Antibody variants against a Cytophagales nucleotidyltransferase domain-containing protein

The target was a nucleotidyltransferase domain-containing protein from Cytophagales.

Target sequence (residues cited without a prefix): MTSLQQITSEFKQSMLRLYGDQLAQVILYGSYARGDYNAESDVDLAVVLHIERVERWREVERIAPVVVDLSVKYNCLISPIVLEASRLNGSQNLFIRHVRQEGIAL

Starting antibody Fv (heavy chain H: and light chain L:, each numbered sequentially): VH: QVQLQQPGAEVVKPGASVRLSCKASGYIFIFYYMNWVKQRPGQGLEWIGNIDPDDGETNHNEKFKSKATLTADTSSSTAYMQLSSLTSDDSAVYYCARQNNFFYMLPYWGQGTTLTVSS VL: DVQMTQSPASLSVSVGETVTITCRASENSRYFNAWYQQKQGKSPQLLVYAAKVLFAGVPSRFSGSGSGTQYSLKINSLQSEDFGSYYCQHFYGDLSTFGSGTKLEIK

This is the structural model for those sequences.
């Protein structure tokens, strides 16, 4: 199992513990999903939730202990974002389109 | 590799306006906020503000709200800061820096543009 | 507005010494405290984020600590390349502030 596979597996398991049934999926996107990453690249993750409205700061505080632990353990820059499931599926926003096109569901 | 390219120097006259640029490469421009930071000679860092290139929303240090206008051009992956009504107090190095999405710290910086406001 | 108090303003020290720089915020920084090094004539470089996580490539002689409103950067066994200026940063909401800075000079 590669370090990326370990990071993404542990991250997803932690999100399942935090969110339970509210967790729709975790998506890897960005350079690690495309395969053109380097040692300084962010590990870009989308935490997709079954909630009507995400309050970014609230979810960042909730997720932060997991990100700190994994960043220390694997010595990498882990950068999750939080999205509503309806926004992922319905938005034509350029950012969301990139996540849909290159993202890898975990 | 993330790169933020800034012109090295600008010289302008008092009272004029200037638009400083920061061209991003090595990542998807709209994924991350861009920050602007001022540093006068021999002085510390001052946060000016940031912009979300995706929707153009900005946040400013109150001190700079009327001085600095932040914009972004997604087609060229370039962030801009316009400084108005220039005085000698505006002579400084101006950095752009890409924000992290989760902890909001600044892992990647441009080399800075030295602005000289001179008669 | 979040206020940041960084101390000391300057230190004159020798290679091999251990130094501690402190930063106090008027609001709880939580996970949004970071430390930067700036060498003369260069851009700032991220050292520590989330109070204690070392950025990639940063030597292990650097360490960050703290919680709530008080944070510290420690440099063990200082090397000649460590002289320069150091800044803490805090994000609160959508706004950010830098500390006033600490100049670390050779004795």
């Amino acid at each position: 199992m590669t370090s990326l596979q370990q990071i993404t597996s542990e991250f997803k398991q932690s999100m399942l513990r935090l969110y339970g049934d509210q967790l729709a999926q975790v998506i890897l996107y960005g350079s690690y999903a495309r395969g053109d990453y380097n040692a300084e690249s962010d590990v870009d993750l989308a935490v997709v939730l079954h909630i009507e409205r995400v309050e970014r700061w609230r979810e960042v505080e909730r997720i932060a202990p997991v990100v700190v632990d994994l960043s220390v353990k694997y010595n990498c820059l882990i950068s999750p974002i939080v999205l509503e499931a309806s926004r992922l599926n319905g938005s034509q926003n350029l950012f969301i389109r990139h996540v849909r096109q290159e993202g890898i569901a975990l | 590799q993330v790169q933020l390219q800034q012109p090295g120097a600008e010289v302008v006259k008092p009272g004029a306006s200037v638009r400083l640029s920061c061209k991003a490469s090595g990542y998807i421009f709209i994924f991350y906020y861009m920050n602007w930071v001022k540093q006068r000679p021999g002085q510390g860092l001052e946060w000016i503000g940031n912009i979300d290139p995706d929707d153009g929303e900005t946040n400013h240090n109150e001190k700079f709200k009327s001085k600095a206008t932040l914009t972004a051009d997604t087609s060229s992956s370039t962030a801009y800061m316009q400084l108005s009504s220039l005085t000698s107090d505006d002579s400084a190095v101006y950095y752009c820096a890409r924000q992290n999405n989760f902890f909001y710290m600044l892992p990647y910086w441009g080399q800075g543009t030295t602005l000289t406001v001179s008669s | 507005d979040v206020q940041m108090t960084q101390s000391p303003a300057s230190l004159s020290v020798s290679v091999g010494e251990t130094v501690t720089i402190t930063c106090r915020a008027s609001e709880n920084s939580r996970y949004f405290n970071a430390w930067y090094q700036q060498k003369q004539g260069k851009s700032p470089q991220l050292l520590v984020y989330a109070a204690k996580v070392l950025f990639a490539g940063v030597p292990s002689r650097f360490s960050g600590s703290g919680s709530g409103t008080q944070y510290s950067l420690k440099i063990n066994s200082l090397q000649s390349e460590d002289f320069g200026s150091y800044y803490c940063q805090h994000f609160y909401g959508d706004l950010s502030t830098f500390g006033s800075g600490t100049k670390l000079e050779i004795k």

All structures and outcomes here were computed, and none was confirmed by experiment.

1. Changing H:Tyr104 to Trp and L:Phe32 to Tyr reduced predicted binding relative to the starting parent. H:Tyr104 had hydrogen-bonded to Arg56 and rested against Trp57, whereas the tryptophan, which has no hydroxyl, lay against Val60 and Ala64. L:Tyr32 did not keep the phenylalanine's contacts with Trp57 and Val60, and the antibody shifted on the target. Either change could have been responsible.

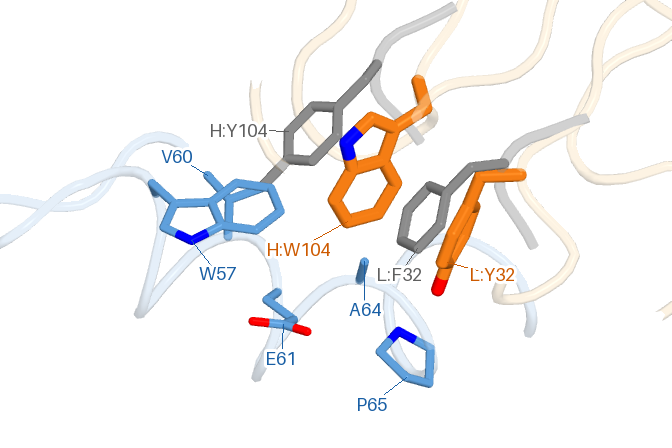
H:Tyr104 to Trp and L:Phe32 to Tyr near Trp57, Val60 and Ala64, with the old binder laid onto the new pose, old side chains gray, new ones orange and target residues blue. Throughout, dashed lines are the polar contacts of just the one model drawn; the text counts only contacts that most of the models share.

2. A variant combining H:Phe102 to Val, L:Arg30 to Gly and L:Asp94 to Leu was predicted to bind much more weakly. H:Phe102 had covered a nonpolar patch formed by Val60, Ile63, Ala64, Val67 and Pro80, and valine no longer reached Ile63. The salt bridges from L:Arg30 to Glu61 and from L:Asp94 to Arg56 disappeared, although the new leucine met Trp57. The binding orientation also moved.

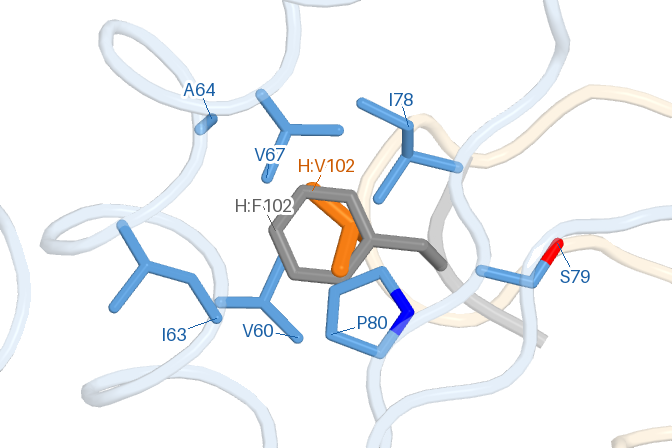
H:Phe102 to Val, with Val60, Ile63, Ala64, Val67 and Pro80.

3. With L:Phe32 to Val alone, predicted affinity was far lower. The ring had lain against Trp57 and Val60, but valine made no lasting contact. The antibody shifted, and neighboring L:Tyr31 lost Ala64 and Pro65, suggesting that the ring helped seat this light-chain loop.

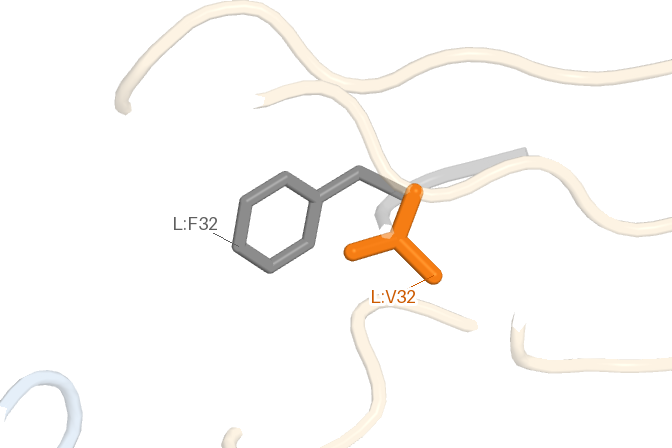
L:Phe32 to Val, with the old binder laid onto the new pose.

4. Together, H:Phe31 to Leu and H:Phe102 to Leu were expected to hurt greatly. H:Leu31 kept Tyr29 and Phe95 but lost His98, while H:Leu102 lost Ile63 and Ala64. Leucine preserved the nonpolar character of both sites, so the breadth of an aromatic ring probably mattered at one or both.

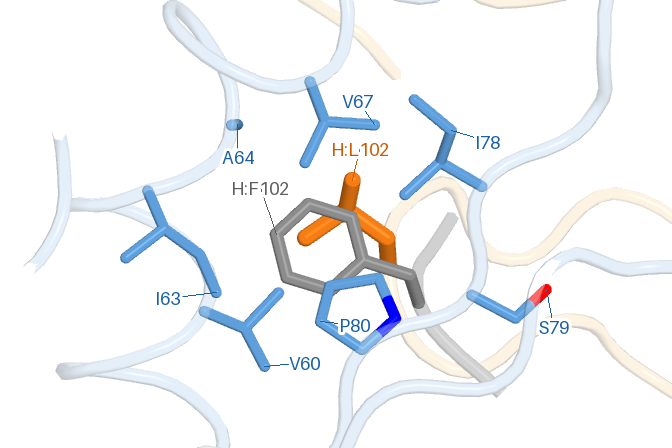
H:Phe102 to Leu beside Val60, Ile63, Ala64, Val67 and Pro80.

5. Made by itself, H:Phe102 to Val sharply reduced predicted binding. Valine retained Ala64, Val67 and Pro80 but gave up Val60 and Ile63. The antibody settled differently, with H:Ile30 leaving Leu94 and Phe95. This isolated change suggested that the large ring anchored the wider interface.

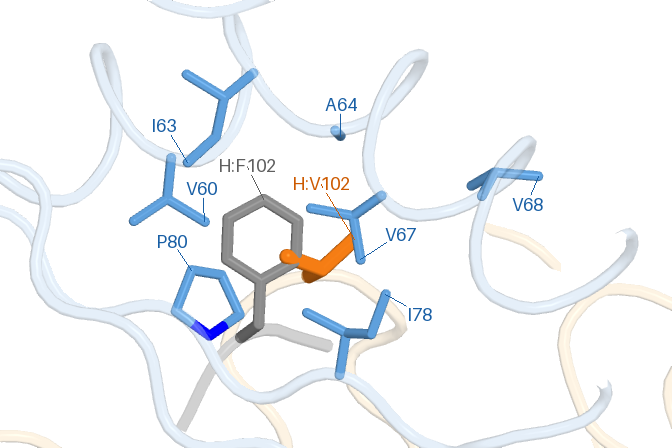
H:Phe102 to Val among Val60, Ile63, Ala64, Val67, Val68 and Pro80.

6. The change of H:Arg98 to Tyr gave a much lower predicted affinity. A neutral hydrogen bond to Asp42 replaced the salt bridge, and contacts elsewhere with Phe95, Ile81 and Val72 were lost. The missing charge or the bulk of a rigid ring may have been the cause.

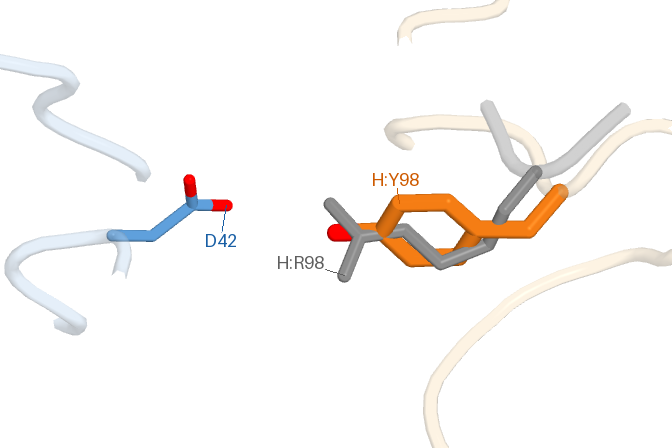
H:Arg98 to Tyr, shown with Asp42.

7. Changing H:Arg98 to Lys left predicted binding essentially unchanged, and the parent was retained. Lysine only grazed Asp42, so a close salt bridge appeared dispensable. Set beside the tyrosine result, this suggested that a flexible, positively charged side chain near the acid was sufficient.

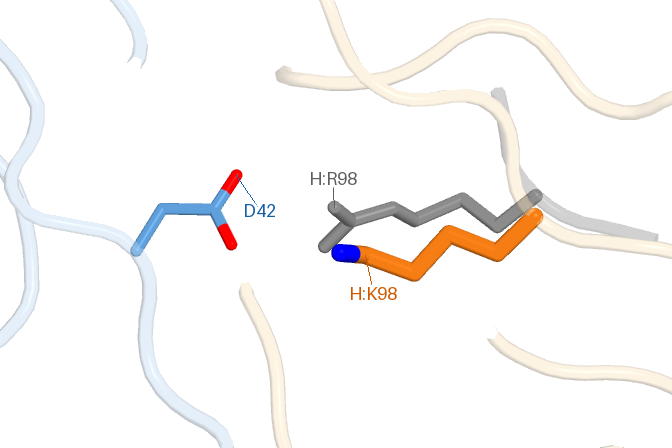
H:Arg98 to Lys, shown with Asp42.

8. The variant with H:Ile30 to Val, H:Tyr33 to Arg and H:Asn100 to His was predicted to bind more tightly and became the parent. H:Asn100 had hydrogen-bonded to Asp42 and Ser79. Histidine kept the Ser79 bond, gave up Asp42, bonded to the Ile78 backbone and rested against Leu77. H:Val30 kept Leu94 but lost Phe95, and H:Arg33 made no stable contact where tyrosine had brushed Arg56. Elsewhere, the H:Val2 backbone bonded to Glu40. Histidine's polar ring was a plausible source of the gain, but it was not tested alone.

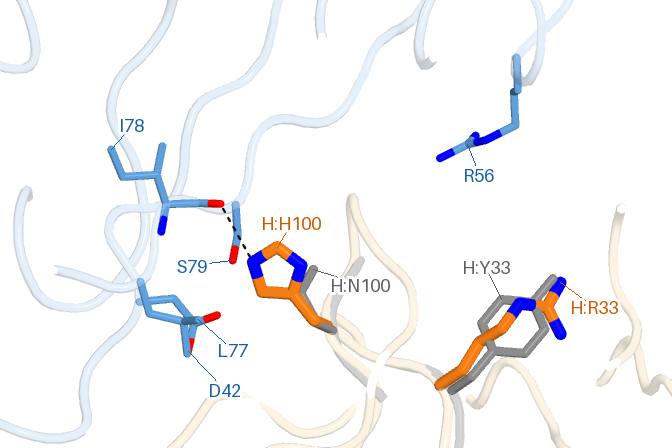
H:Asn100 to His and H:Tyr33 to Arg, with Asp42, Arg56, Leu77, Ile78 and Ser79.

9. After H:Asp54 to Ser, predicted binding was improved, and the change was carried forward. Serine kept the hydrogen bond to Asn93 and the contact with Phe95, but lost the bond to the Phe95 backbone. H:Phe31 gained Gly30, while H:Ile28 lost His98. These contacts did not clearly explain the gain, though a small, neutral group may be easier to bury than a carboxylate.

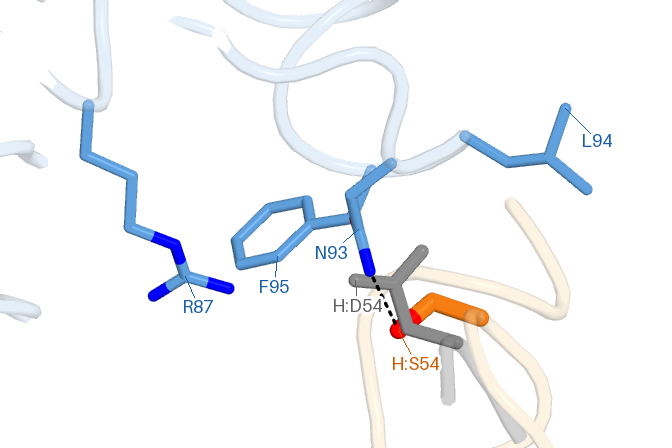
H:Asp54 to Ser near Arg87, Asn93, Leu94 and Phe95.

10. Combining H:Ile28 to Phe, H:Tyr32 to Leu and H:Phe102 to Tyr lowered predicted affinity. H:Phe28 kept Arg34 and added His98, and H:Tyr102 still covered the nonpolar patch while hydrogen-bonding to the Val60 and Ala64 backbones. However, H:Leu32 lost the tyrosine's bond to Asp44 and its contact with Asp42, and the H:Arg98 salt bridge opened. Losses at these acids may have outweighed the additions.

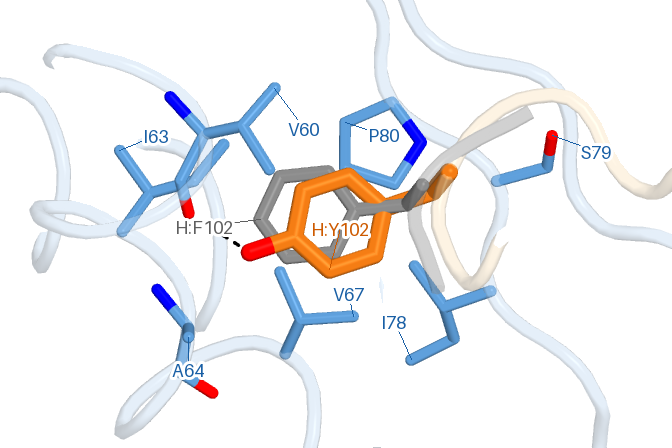
H:Phe102 to Tyr, with Val60, Ile63, Ala64, Val67, Ser79 and Pro80.

11. H:Phe102 to Leu, L:Tyr31 to Asp and L:Phe55 to Tyr were jointly expected to hurt. Leucine again missed Ile63 and Ala64. L:Tyr31 had covered Ala64, Pro65 and Val68, a nonpolar surface ill suited to aspartate, which made no persistent contact. L:Tyr55 stayed against Leu77, making the other two changes the likelier causes.

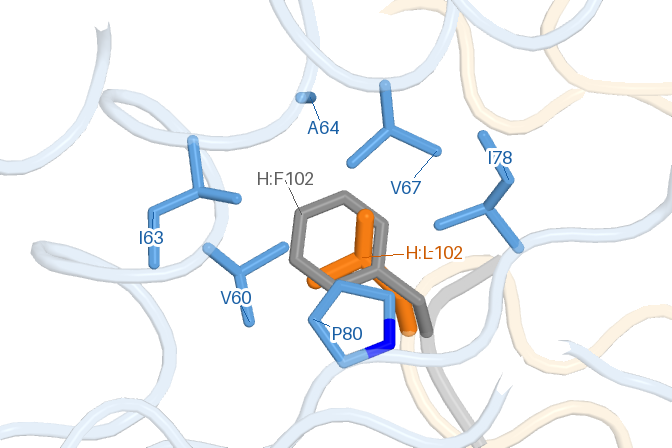
H:Phe102 to Leu near Val60, Ile63, Ala64, Val67 and Pro80.

12. With H:Phe31 to Trp, H:Arg98 to Ser and H:Tyr104 to Ile, predicted binding was greatly reduced. Tryptophan touched the same residues as phenylalanine had. Serine did not reach Asp42, and isoleucine kept Trp57 but could not hydrogen-bond to Arg56. The result fitted a preference for positive charge at H:98, without isolating it.

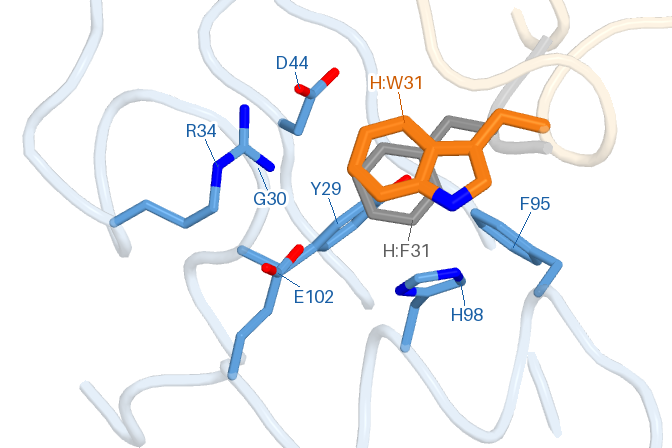
H:Phe31 to Trp among Tyr29, Gly30, Phe95 and His98.

13. Changing H:Ile28 to Thr and H:Val30 back to Ile gave a higher predicted affinity, and this variant became the parent. Threonine hydrogen-bonded to Arg34, which isoleucine had merely leaned against. The longer H:Ile30 settled onto Leu94 and His98, which valine had only skimmed. Nearby, the H:Gly26 backbone bonded to Asn38 and H:Phe31 reached Glu102. Both changes suited their surroundings, and their contributions could not be separated.

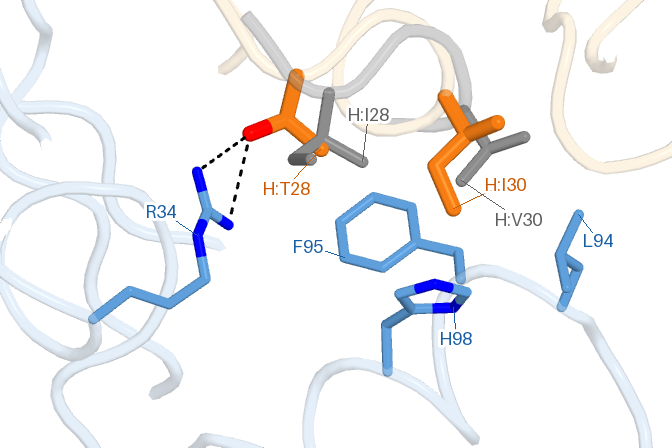
H:Val30 to Ile and H:Ile28 to Thr, with Arg34, Leu94, Phe95 and His98.

14. The H:Met105 to Tyr variant was predicted to bind more weakly. Tyrosine pressed against Leu77, which methionine had scarcely reached, but H:His100 and L:Tyr49 both lost their contact with that leucine. The new ring seemed to compete for a surface that was already occupied.

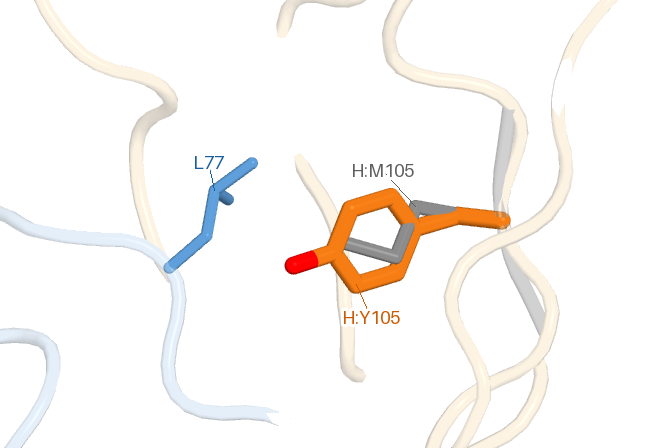
H:Met105 to Tyr beside Leu77.

15. Pairing H:Phe103 to His with L:Phe32 to Met reduced predicted binding. H:Phe103 had spanned Val67 and Val68, whereas the more polar histidine kept only Val67. Methionine made marginal contact with Val60, where the ring had rested, and L:Tyr31 lost Val68. Poorer coverage of the nonpolar helix face was the likely explanation.

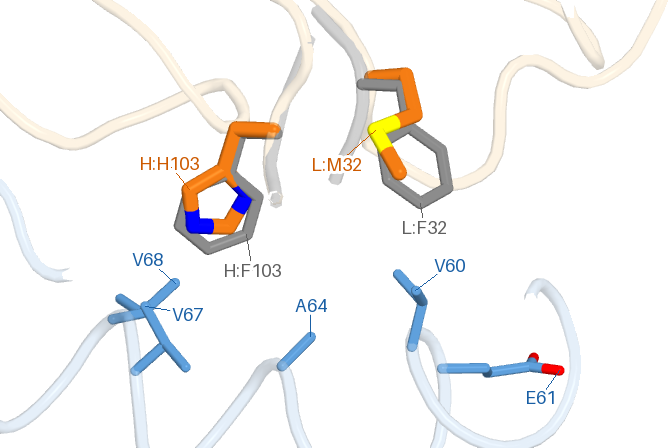
H:Phe103 to His and L:Phe32 to Met, with Val60, Ala64, Val67 and Val68.

The best design was variant 13, which had a confidently modelled interface and was predicted to bind far more tightly than the start. It carried H:Ile28 to Thr, H:Tyr33 to Arg, H:Asp54 to Ser and H:Asn100 to His, with the light chain unchanged.

Final sequence: VH: QVQLQQPGAEVVKPGASVRLSCKASGYTFIFYRMNWVKQRPGQGLEWIGNIDPSDGETNHNEKFKSKATLTADTSSSTAYMQLSSLTSDDSAVYYCARQHNFFYMLPYWGQGTTLTVSS VL: DVQMTQSPASLSVSVGETVTITCRASENSRYFNAWYQQKQGKSPQLLVYAAKVLFAGVPSRFSGSGSGTQYSLKINSLQSEDFGSYYCQHFYGDLSTFGSGTKLEIK

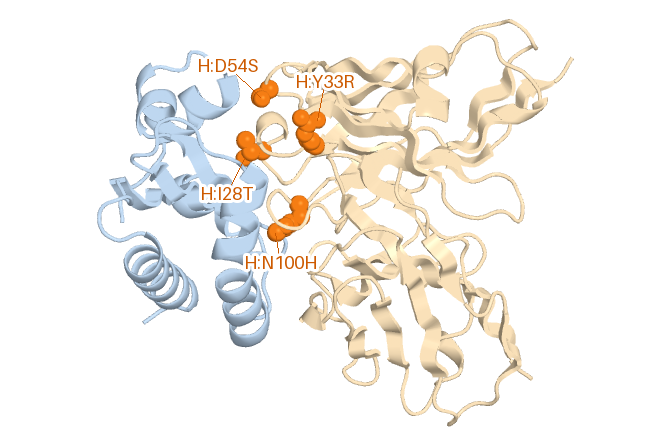
The whole final complex, with the target pale blue, the binder pale orange and side chains that differ from the start as orange spheres.

Against this target, the predictions favored aromatic side chains over the nonpolar surface from Val60 to Val68, together with Pro80. The evidence was clearest for H:Phe102 and L:Phe32, where valine alone was very costly, while combined changes lent support to H:Phe103 and L:Tyr31. On another part of the target, H:Ile30 and H:Phe31 covered Tyr29, Leu94, Phe95 and His98.

Around these patches, the predictions favored arginine or lysine at H:98 near Asp42, and serine over aspartate at H:54. With less certainty, because they were changed only in combinations, they favored polar partners matched to the target: H:Thr28 for Arg34, H:Tyr32 for Asp44, H:His100 for Ile78 and Ser79, and H:Tyr104 and L:Asp94 for Arg56. They argued against shrinking the aromatic anchors, putting small polar groups on the nonpolar helix face, removing the positive charge near Asp42, and crowding Leu77 with a ring at H:105.